Side chains at the interface of a minibinder and its bacterial target

The starting design is a 79-residue minibinder that rests its first and fourth helices against a pyridoxamine 5'-phosphate oxidase N-terminal domain-containing protein from Pseudomonadota. None of these binders was made or assayed, so all structures and outcomes are computed.

The target sequence, which may be one domain of the protein: MTNVNLSELYAPPSEMIVKAVLDHLLPFHLSYLKAATFFCLASGSADGLDASPRGGAAGFVHALDSKTVAFADWPGNNRIASLTNLQQDDRIGMLFLFPGLEIFMRINGHAAISTHPELLQALAEGARLPKTAVVVKLDEVLFHCGKAINRAKLWTEEARLDRKALPSPGELVAAITGADSGAAQAMDEGYDTAMRGQLY

The starting binder: FSYKLVSYIVKVSLGPDLARRVIVDYKRAVGDNDFESDTLTVKNPEDFRKIIAVLEKHLAAGEDDPGLKDLIDFLKMFL

In silico complex, binder last:
């Protein structure tokens, strides 16, 4: 197979783009973190790469100093794989989405898993204490243009999917296990309950 | 920014002896009489300004802790 020569297809990034990648947080990065409710977490090991969603109230990713952020680890999909990866290879990627905005923020760095009691208490949600926090030392922070959001029309009503246009979680599990439609509906009711009440 | 983080941030940013002195001085400034605890509590913006003021007094007094100036500069971004 002939490898594509990317340098023949793409110009190098401009000096301004290279300089816009910083190794520390400025006030406008802090403003975006204060508004942030969602990011995709990238991690990996010798076994492969993983991407997992992280969500919370605005500001759930906290700056601890100009080169350090932290967030609590909460119940959800695939959280143990991400933590296991970070213990093997501490490189972490964070891709922040901002609903309604045509911009991303990216943080790349090195993560440590913390159980420090004062940190966990500070990250508590009401009476719910997280078991661990992820502490990220920044290698870089950058803003990324939102053309992909615009191409997808991501924040528009036009892009909104009807739940019934795609198989439900219960239907997917039933197809895998051979269960009938009654079992699929019961699984969907359980899924909906978990999505409303088991966030922390 | 959460004021609940300030205790942790102070302790990880400064050497332990300076952090202890800062915590004691802060507790005196806010009227907290629990000097045996090594935890500081920031409840409101007035308390937040007081911890920054305590840190600034230590800097002005000649403390050479390498994290002190950076800590002050960082916290001031949230005033």

On binder helix 1, L5, Y8 and I9 gather around target L64. L5 also meets target H62 and A122, K4 lies against A122, and Y8 reaches target H116, E118 and L119. Target E118 takes a hydrogen bond from binder S7 and forms a salt bridge with K11, while the binder's loop residue D38 puts a like charge nearby. On helix 4, F74 covers the target strand from A63 to D65, M77 meets target P27 and L30, and F78 leans on L30.

What does F78E, on binder helix 4, do?

Result: It is predicted to destabilize the complex severely. The phenyl ring lay against target L30, and with glutamate the binder has no reliable placement. Losing a nonpolar contact may be responsible, but there are no trustworthy new contacts to inspect. The starting design stays.

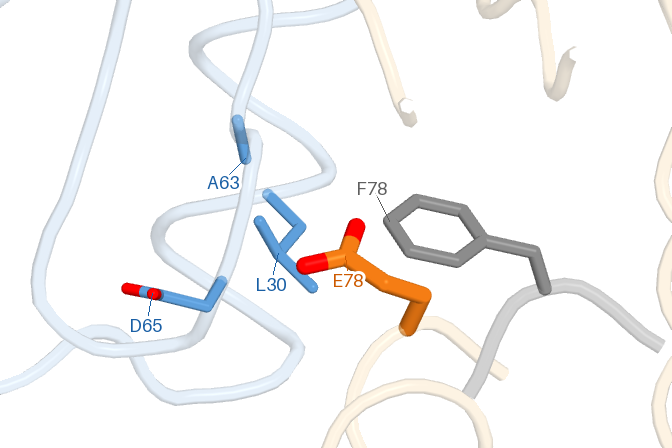
F78E is laid onto the earlier design's pose, with the old side chain gray, the new one orange, and target L30, A63 and D65 blue. In every panel, a dashed line is a polar contact in that particular model; the discussion ignores those that don't recur across predictions.

What happens when D38R reverses a charge in a binder loop?

Result: A large destabilization is predicted. Aspartate sat near the negative target E118, so arginine might look like a natural partner, yet the variant's pose is uncertain. The contacts do not explain why, and D38 is retained.

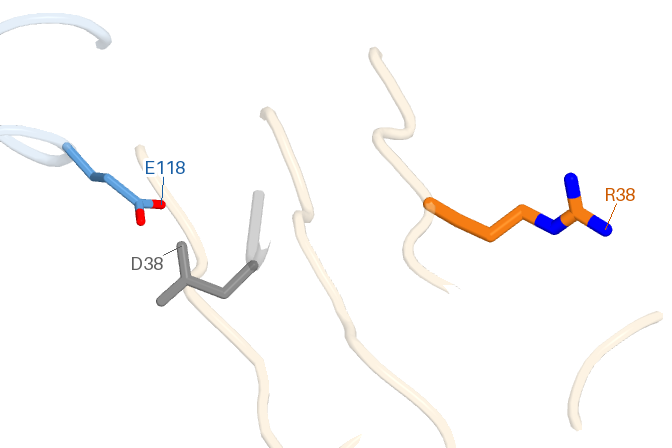
D38R is overlaid on the earlier design's pose, beside target E118.

How does S2N, in the loop before binder helix 1, fare?

Result: This substitution is predicted to stabilize the complex. Serine only grazed target H62, whereas asparagine packs against it and hydrogen-bonds to the backbone of target A122. The longer amide side chain seems to span a gap that serine cannot. The S2N variant becomes the best design so far.

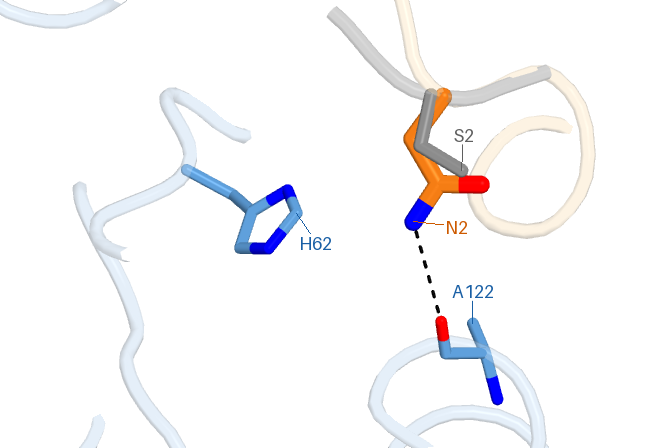
S2N is shown with target H62 and A122.

With N2 in place, what comes of T39V in a binder loop?

Result: Predicted stability is about the same. Valine trades threonine's hydroxyl for a methyl group, but both residues merely brush target E118, probably too lightly for the difference to matter. T39 stays.

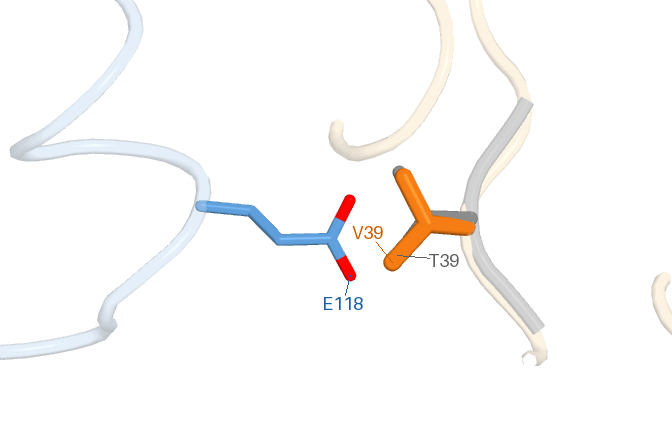
T39V appears beside target E118.

What is the effect of Y8T on binder helix 1?

Result: The complex is predicted to be far less stable. Tyrosine lay across target H116, E118 and L119, and the threonine variant cannot be positioned with confidence. A short, branched side chain probably cannot cover the surface that the ring did, and Y8 is kept.

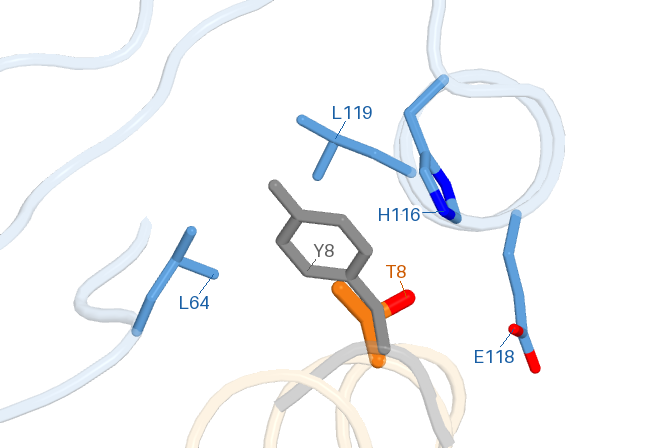
Y8T is shown among target L64, H116, E118 and L119.

What does F78E do in the binder that carries N2?

Result: Here it is predicted to stabilize the complex. Position 78 exchanges its contact with target L30 for a salt bridge to target K34, and binder F74 now packs against L30.

Only S2N separates this variant from the one in the first step. Perhaps the extra contacts of N2 hold the binder in place well enough for the exchange to pay off. A substitution's value can depend on the rest of the sequence, and S2N+F78E is now the best design so far.

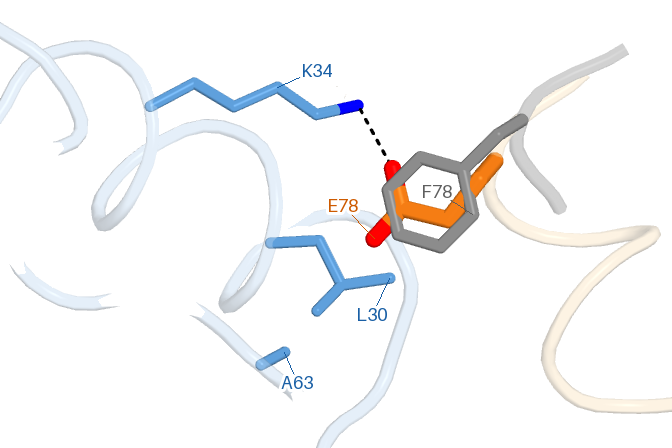
F78E is shown with target L30, K34 and A63.

Does V12Q, on binder helix 1, change anything?

Result: The prediction is a more stable complex. Valine had no consistent contact with the target, while glutamine just reaches target H116. Binder K11 also stops packing against target E118, though their salt bridge remains. A longer polar side chain may suit this edge of the site, but such small contact changes do not fully explain the gain. Q12 is carried forward with N2 and E78.

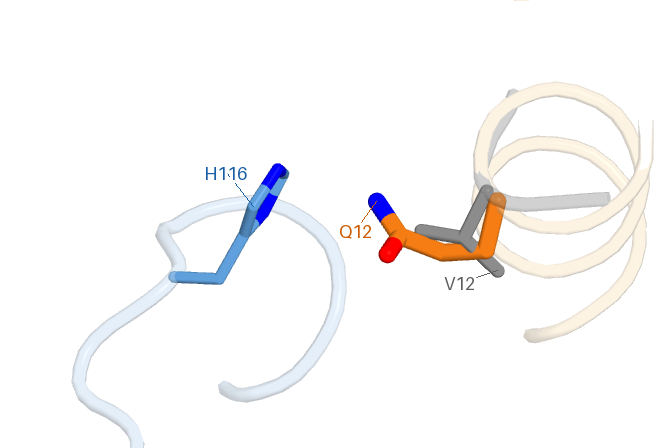
V12Q appears next to target H116.

How does the complex respond to M77E on binder helix 4?

Result: The substitution is predicted to destabilize it. Methionine fitted against target P27 and L30, whereas glutamate loses P27 and only skims L30. These nonpolar side chains probably suit a flexible, hydrophobic partner better than a carboxylate. M77 remains.

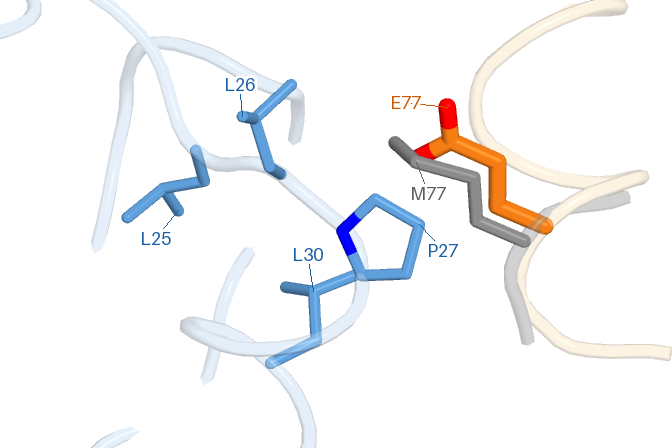
M77E is shown with target L25, L26, P27 and L30.

What about F74R, a turn earlier on the same helix?

Result: Strong destabilization is predicted. Phenylalanine touched target L30, A63, L64 and D65. Arginine keeps the strand contacts and adds a hydrogen bond to the A63 backbone, but it loses L30. That bond apparently cannot make up for removing the ring and placing a charge beside leucines, so F74 stays.

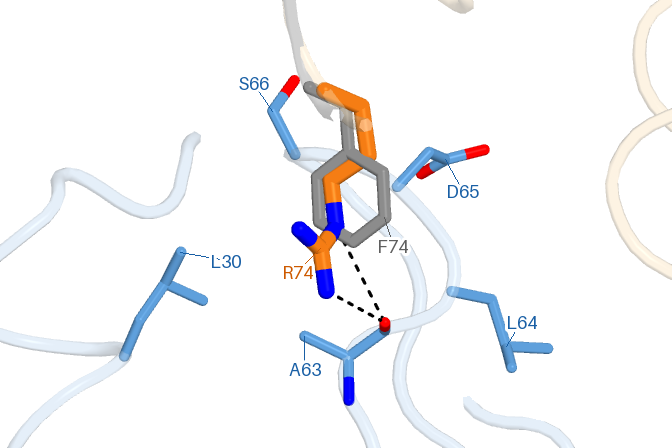
F74R is shown with target L30, A63, L64, D65 and S66.

Does F1M matter at the binder's amino terminus?

Result: It leaves predicted stability essentially unchanged. Phenylalanine made glancing contact with target K34 and A63, and methinine does so with K34 alone. Neither seems to contribute much, and the substitution is not adopted.

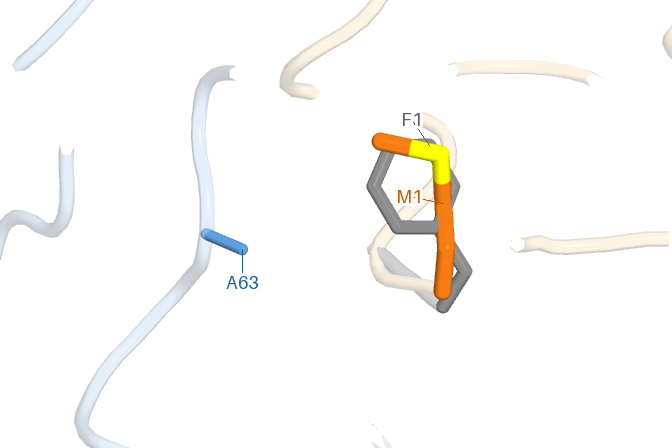
F1M appears near target A63.

What happens when E78F puts phenylalanine back on binder helix 4?

Result: The reversal is predicted to destabilize the complex. The ring regains target L30, but the salt bridge to target K34 disappears and binder F74 loses its own L30 contact. This suggests that, in this background, the better arrangement has F74 covering the leucine and E78 pairing with the lysine. E78 is kept.

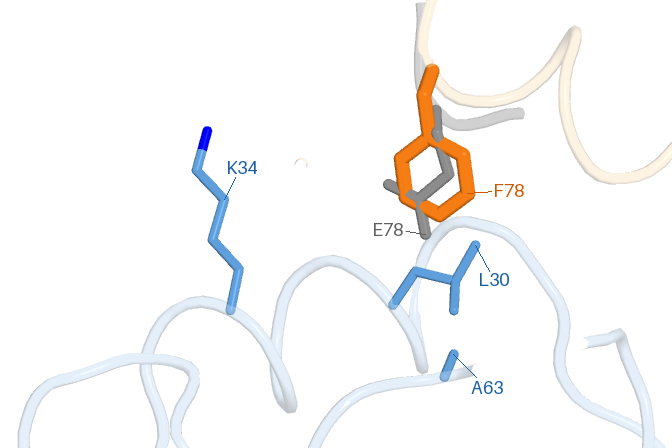
E78F is shown with target L30, K34 and A63.

How does Y8A, on binder helix 1, compare with the best design so far?

Result: It is predicted to destabilize the complex greatly. Tyrosine's packing against target H116, E118 and L119 shrinks to a faint touch on E118. Together with Y8T, this points to a need for a large side chain here, although neither step separates the ring's role from that of its hydroxyl. Y8 remains.

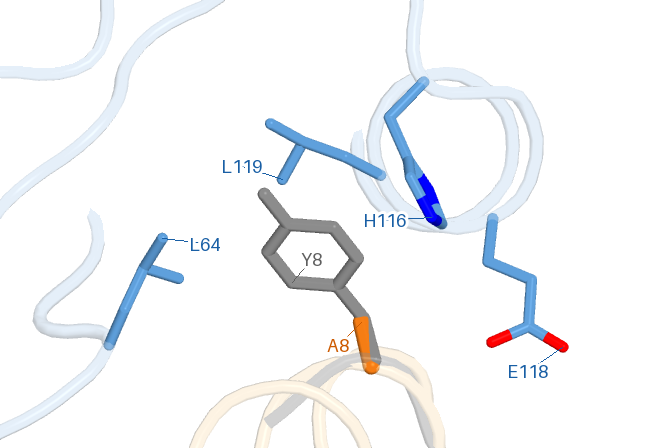
Y8A is shown among target L64, H116, E118 and L119.

What follows from K4R, near the start of binder helix 1?

Result: The modelled complex is about as stable as before. Both side chains rest on target A122, and arginine adds a hydrogen bond to its backbone. That bond may simply replace one made with water, leaving little net gain. K4 stays.

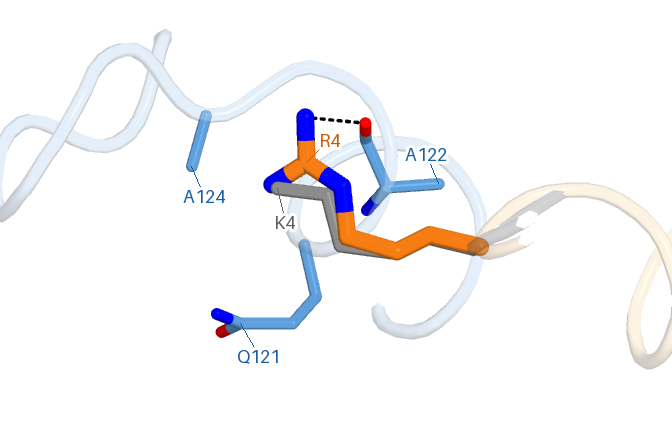
K4R appears with target Q121, A122 and A124.

What does a positive charge do on binder helix 4, with E78R?

Result: A less stable complex is predicted. Arginine lies against target L30 but gives up the salt bridge to target K34, whose charge it shares. Like E78F, it suggests that touching L30 from here is worth less than the charge pair in this background. E78 is retained.

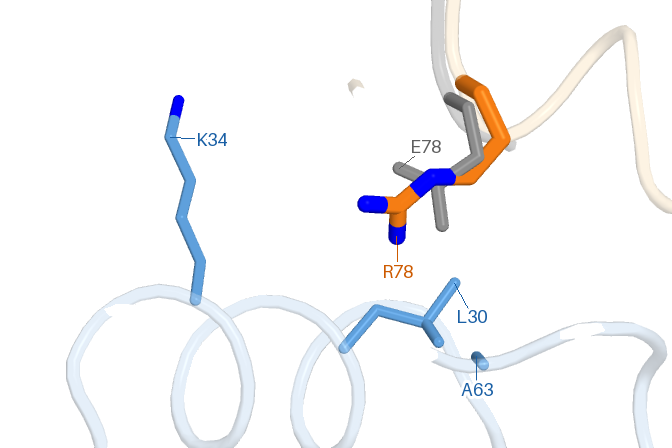
E78R is shown with target L30, K34 and A63.

How does N33D, in a binder loop, fare?

Result: It is predicted to be roughly neutral. Neither asparagine nor aspartate makes lasting contact with the target, which probably explains why the added charge matters so little. N33 stays.

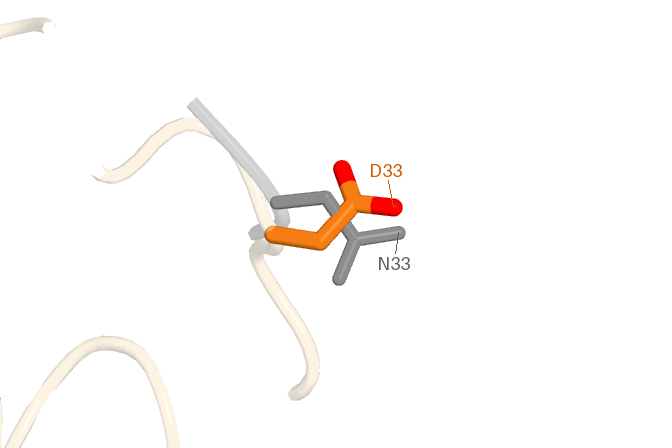
N33D is shown with no target residue close enough to draw.

The best design overall is S2N+V12Q+F78E. Its interface is modelled with confidence, and its complex is predicted to be far more stable than that of the starting design.

Its sequence: FNYKLVSYIVKQSLGPDLARRVIVDYKRAVGDNDFESDTLTVKNPEDFRKIIAVLEKHLAAGEDDPGLKDLIDFLKMEL

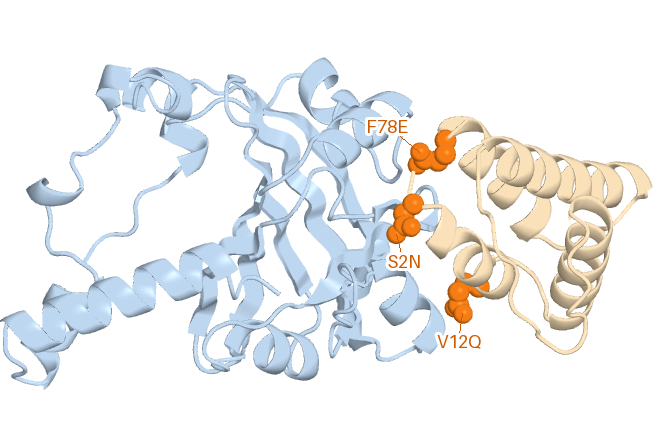
The whole final complex has the target in pale blue and the binder in pale orange, with the side chains changed by S2N+V12Q+F78E as orange spheres.

Against this target, the predictions favor a core of large hydrophobic side chains on the binder: tyrosine at position 8 across target H116, E118 and L119, phenylalanine at 74 between target L30 and the A63 to D65 strand, and methionine at 77 against target P27 and L30. Binder L5 and I9 also cover target L64, and S7 and K11 engage target E118, though no step tests those positions.

Around that core, they favor polar side chains with enough reach: asparagine at binder position 2 for target H62 and the A122 backbone, glutamine at 12 near target H116, and, once N2 is present, glutamate at 78 opposite target K34. The substitutions tried at binder positions 1, 4, 33 and 39 make little predicted difference. The predictions argue against small residues at 8, arginine at 38, 74 or 78, and glutamate at 77, and against giving up core packing for an extra hydrogen bond.